Mutating a nanobody against a TIGR03067 domain protein

The target is a TIGR03067 domain-containing protein from Planctomycetota.

Target sequence: MHRLICVLLLAGACLAAQPSEEAVKKELKLFQGKWEAVAAQGFDGKAPTAVELQLTMLIIEGEKFTMKTGSLDIKATFTVDPTKKPKHIDVFFGDGKDNVMRGIYEIKGDMRKSCFAEPGKDRPDKFRKEKGFMTMEWRQAK

Starting nanobody, numbered sequentially along the chain: QVQLVETGGGLVQPGGSLRLSCTASGFDIKHYIPTWYRQAPGKQRELVAVISGNGGETNYTDSVRGRFTISRDNTKNMVYLQMNSLKPEDTAVYYCNVLFYPSWGQGTQVTVSS

All structures and outcomes here are computed, so each verdict reflects a prediction of the interface rather than an experiment.

Trial 1. Y32->R + L99->I + Y101->K + S103->A ranks far worse than the starting nanobody, which remains the parent. In the parent, both tyrosines hydrogen-bond to target E118, L99 rests against target I74 and F93, and S103 bonds to target D44. The variant cannot be placed reliably, so the damage cannot be traced to one mutation.

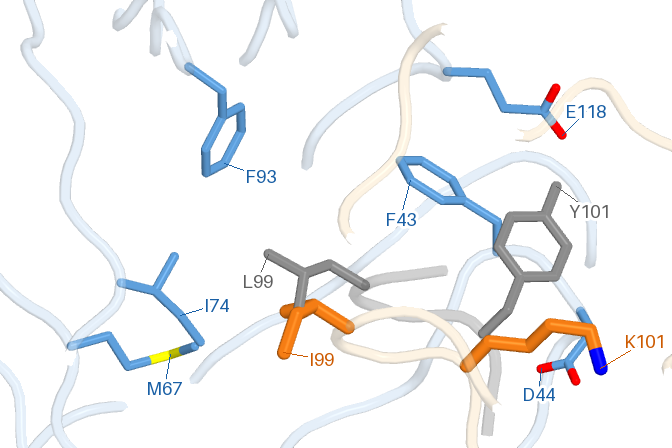
Y101->K and L99->I near target F43, I74, F93 and E118, with old side chains gray, new ones orange and target residues blue. Throughout, dashed lines are the polar contacts of just the one model drawn; the discussion ignores those that don't recur across predictions.

Trial 2. Y32->N + N54->S is predicted to be strongly deleterious. In CDR2, S54 keeps the hydrogen bond to target D98. In CDR1, N32 gives up target E118 and P119 for a backbone bond to target N99, suggesting that the cost lies in losing the tyrosine's reach and ring.

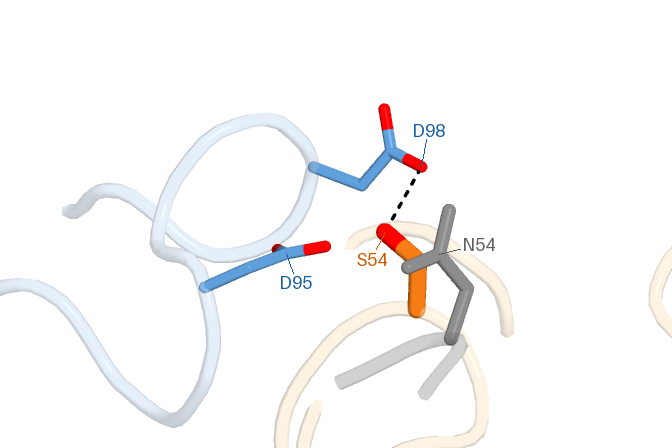
N54->S beside target D95 and D98.

Trial 3. I33->V + G53->P + N54->D is predicted to be beneficial and becomes the parent. V33 still touches target F93, P53 lies against target F93 and N99, and residue 54 moves its hydrogen bond from target D98 to the D95 backbone. Proline may add nonpolar contact and stiffen CDR2, offsetting the neighbouring negative charges and the backbone bonds to target N99 that binder residues 30, 31 and 53 lose.

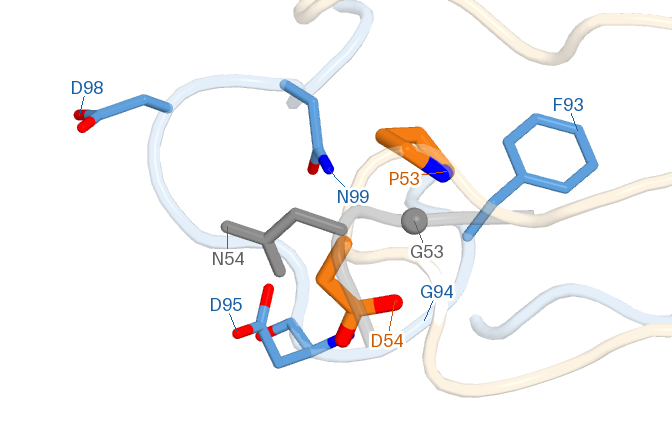
N54->D and G53->P with target F93, D95, D98 and N99.

Trial 4. N59->H + L99->H + F100->L + P102->L is predicted to impair binding severely. The parent's F100, in CDR3, sits among target F43, M67, F93, M101 and M134 and pairs its backbone with that of target F43. No dependable pose emerges, but a smaller residue here and a polar histidine next door plausibly suit this hydrophobic patch poorly.

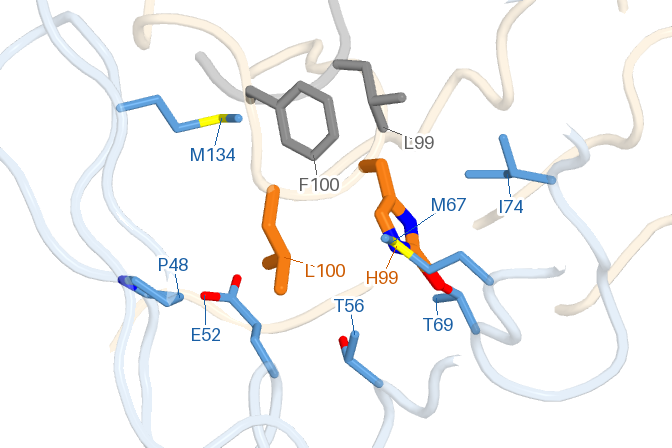
F100->L and L99->H with target M67, T69, I74 and M134.

Trial 5. V33->A + S52->N + P53->L ranks much worse. A33 hardly reaches target F93, while L53 contacts it and N52 bonds to the target K75 backbone. The nanobody shifts, gaining a salt bridge from its E57 to target K75 but losing the CDR1 hydrogen bonds to target D98 and E118, apparently a poor exchange.

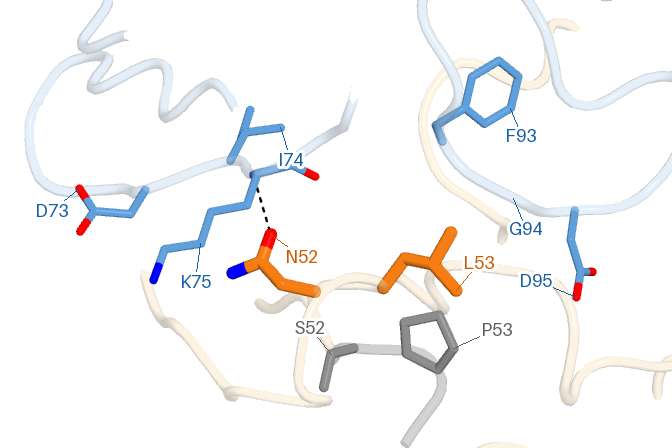
P53->L and S52->N near target K75, F93 and G94, with the old binder superposed on the new pose.

Trial 6. D54->E + E57->D + F100->L + Y101->I is predicted to destabilize the complex greatly. The CDR2 mutations preserve charge, whereas CDR3 loses both rings that meet target F43 and the hydroxyl available to target E118. The aromatic losses seem the likelier cause, though the variant's placement is too uncertain to tell.

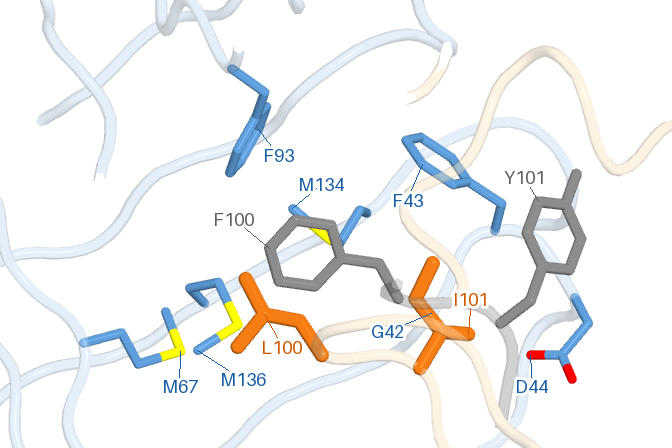
F100->L and Y101->I among target F43, D44, M67, F93 and M134.

Trial 7. V33->I + N59->H + F100->L + Y101->L is predicted to be very harmful. I33 merely restores the starting residue, while H59 replaces an asparagine bonded to the target D73 backbone. There is no trustworthy pose, but leucines may be poor substitutes for the two broad, flat CDR3 rings.

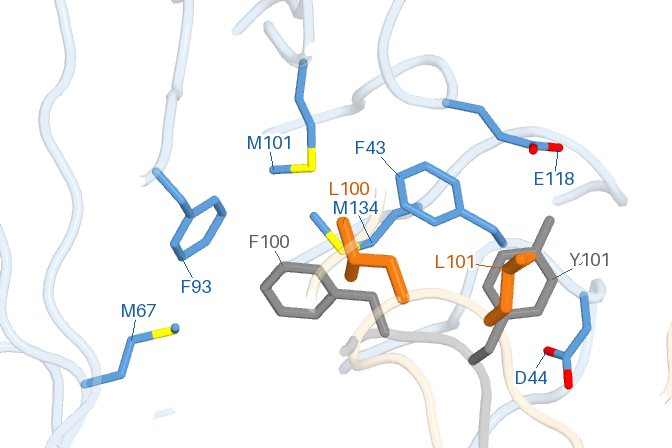
F100->L and Y101->L overlaid on the parent's pose, near target F43, F93 and E118.

Trial 8. With V33->L + F100->L + Y101->S, the design ranks far worse. Residue 33 grows beside target F93, and serine is probably too short to span target F43, D44 and E118 as Y101 does. The new contacts are unresolved, and the share owed to F100->L is unknown.

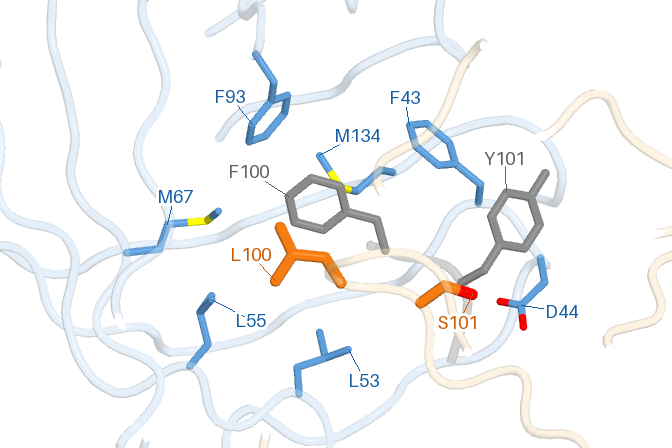
F100->L and Y101->S placed on the parent's pose, with target F43, D44, M67 and F93.

Trial 9. Y32->V + P53->R + Y101->E + S103->N is predicted to be highly deleterious. Both tyrosine partners of target E118 disappear, and no reliable arrangement results. Judging from the parent, E101 would face the acidic target D44 and E118, while R53 would bring bulk and charge against target F93.

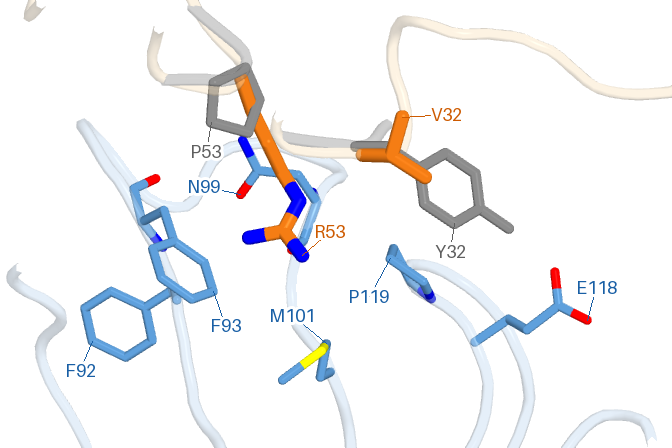
P53->R and Y32->V superposed on the parent's pose, near target F93, N99, E118 and P119.

Trial 10. L99->V + F100->Y is predicted to impair binding sharply. Valine shortens the side chain that reaches target I74 and F93, and tyrosine adds a hydroxyl among the target's phenylalanines and methionines. The variant has no convincing pose, but such a cost from two conservative mutations suggests a closely fitted core.

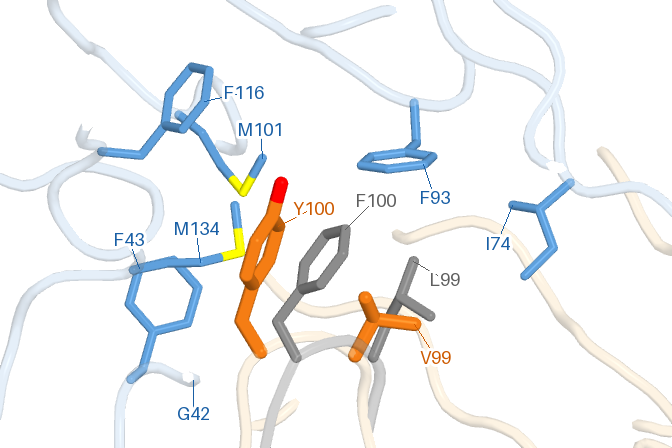
F100->Y and L99->V on the parent's pose, among target F43, I74, F93, M101 and M134.

Trial 11. D54->Y + P102->N ranks better, and both mutations carry forward. Y54 leaves target D95 for N99, removing a like-charge pairing. N102, which unlike proline can donate hydrogen bonds, bonds through its backbone to target D44, also bonds to the target K46 backbone, and lies along target A47 and P48. Either mutation could be responsible. In the framework, Q44 gains contact with target V51 and R45 forms a salt bridge with target E52, while L47 and T61 lose contacts with target S71.

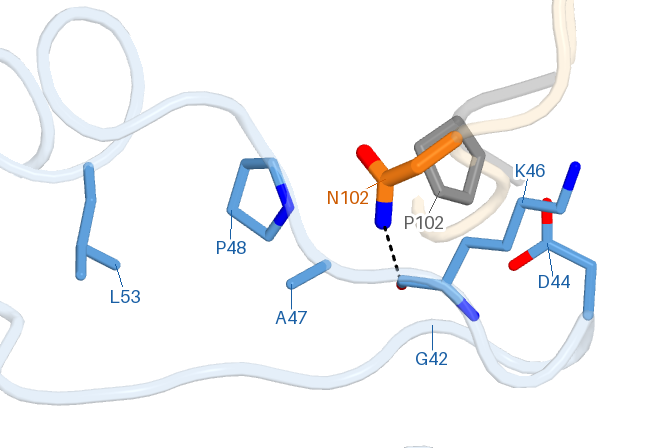
P102->N alongside target D44, K46, A47 and P48.

Trial 12. V33->W + N59->I + S103->D is predicted to be harmful. W33 contacts target F93, but binder P53 no longer does, perhaps through crowding. I59 loses the hydrogen bond to the target D73 backbone, and D103 keeps only its backbone bond to target D44, putting two acids close together.

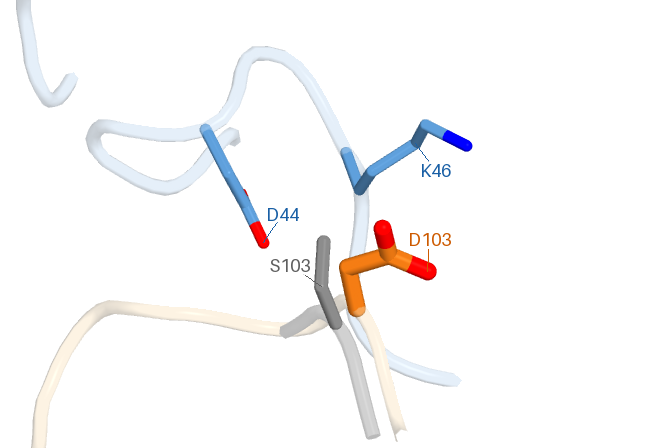
S103->D next to target D44 and K46.

Trial 13. H31->K + Y32->R + L99->I + N102->T ranks far worse than the parent. K31 loses the hydrogen bond to the target D98 backbone, and the salt bridge from binder R45 to target E52 goes. Yet R32 forms a salt bridge with target E118, and I99 and T102 keep their predecessors' partners, so the contacts do not readily explain so large a drop.

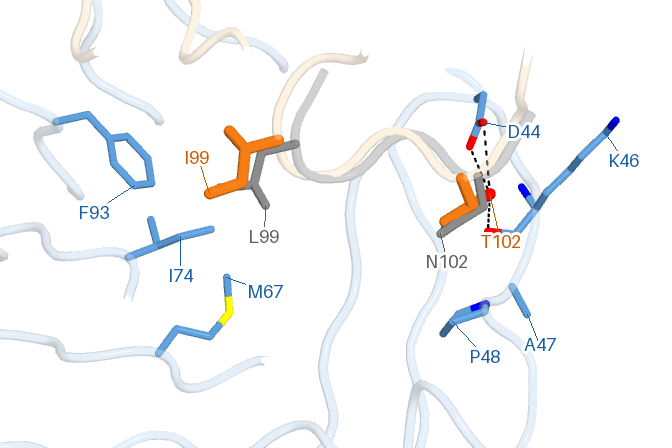
N102->T and L99->I with target D44, K46, P48, M67, I74 and F93.

Trial 14. I29->V + H31->F + S52->H + Y54->D is predicted to stabilize the complex and gives the new parent. V29 makes no consistent target contact, and F31 lies against target D98 and N99 without the former hydrogen bond. Where serine only grazes target F93, H52 rests against it and bonds to the target K75 backbone. D54 bonds to target N99 and the backbones of target D95 and G96, which may outweigh the charge repulsion. Since opposite swaps at position 54 both accompany gains, neither residue is clearly preferable on its own.

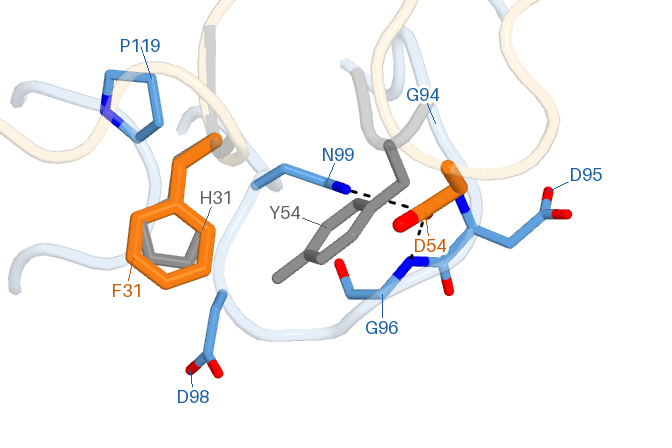
Y54->D and H31->F near target D95, G96, D98 and N99.

Trial 15. F31->Y + L99->N + Y101->D + S103->F is predicted to be strongly harmful. The variant's position is uncertain. In the parent's geometry, binder N99 would be a polar group amid target M67, I74 and F93, D101 would approach target D44 and E118, and F103 could not make serine's side-chain bond to target D44.

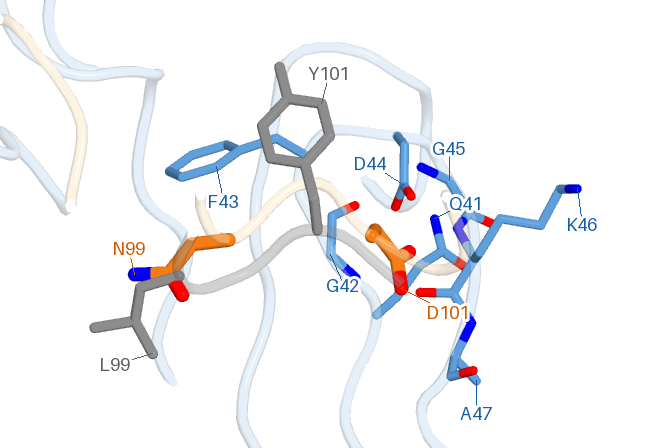
L99->N and Y101->D overlaid on the parent's pose, beside target G42, F43, D44 and K46.

The best design comes from trial 14 and ranks far better than the start, with a confidently predicted interface. It carries I29->V + H31->F + I33->V + S52->H + G53->P + N54->D + P102->N.

Final sequence: QVQLVETGGGLVQPGGSLRLSCTASGFDVKFYVPTWYRQAPGKQRELVAVIHPDGGETNYTDSVRGRFTISRDNTKNMVYLQMNSLKPEDTAVYYCNVLFYNSWGQGTQVTVSS

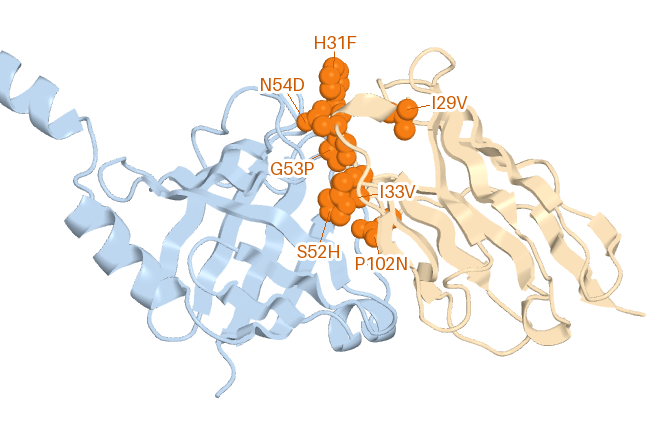
The final complex, with the target pale blue, the binder pale orange and side chains that differ from the start as orange spheres.

The predictions favor a binder with a hydrophobic CDR3 core, L99 and F100, fitted to the target patch around F43, M67, I74 and F93, and with tyrosines at 32 and 101 bonding to target E118. Beside this core, small polar N102 and S103 suit the target's D44 to P48 loop. Compact V33 and P53, together with H52, cover target F93, while F31 and D54 engage the loop that follows it. Binder N59 holds the target D73 backbone, and framework L47 and R45 add nonpolar contact and a salt bridge.

The predictions disfavor designs that replace the core or those tyrosines, even conservatively, that put acids near target D44 and E118, or that make binder position 33 very small or very large. Every trial combines mutations, so these preferences for individual positions remain inferences.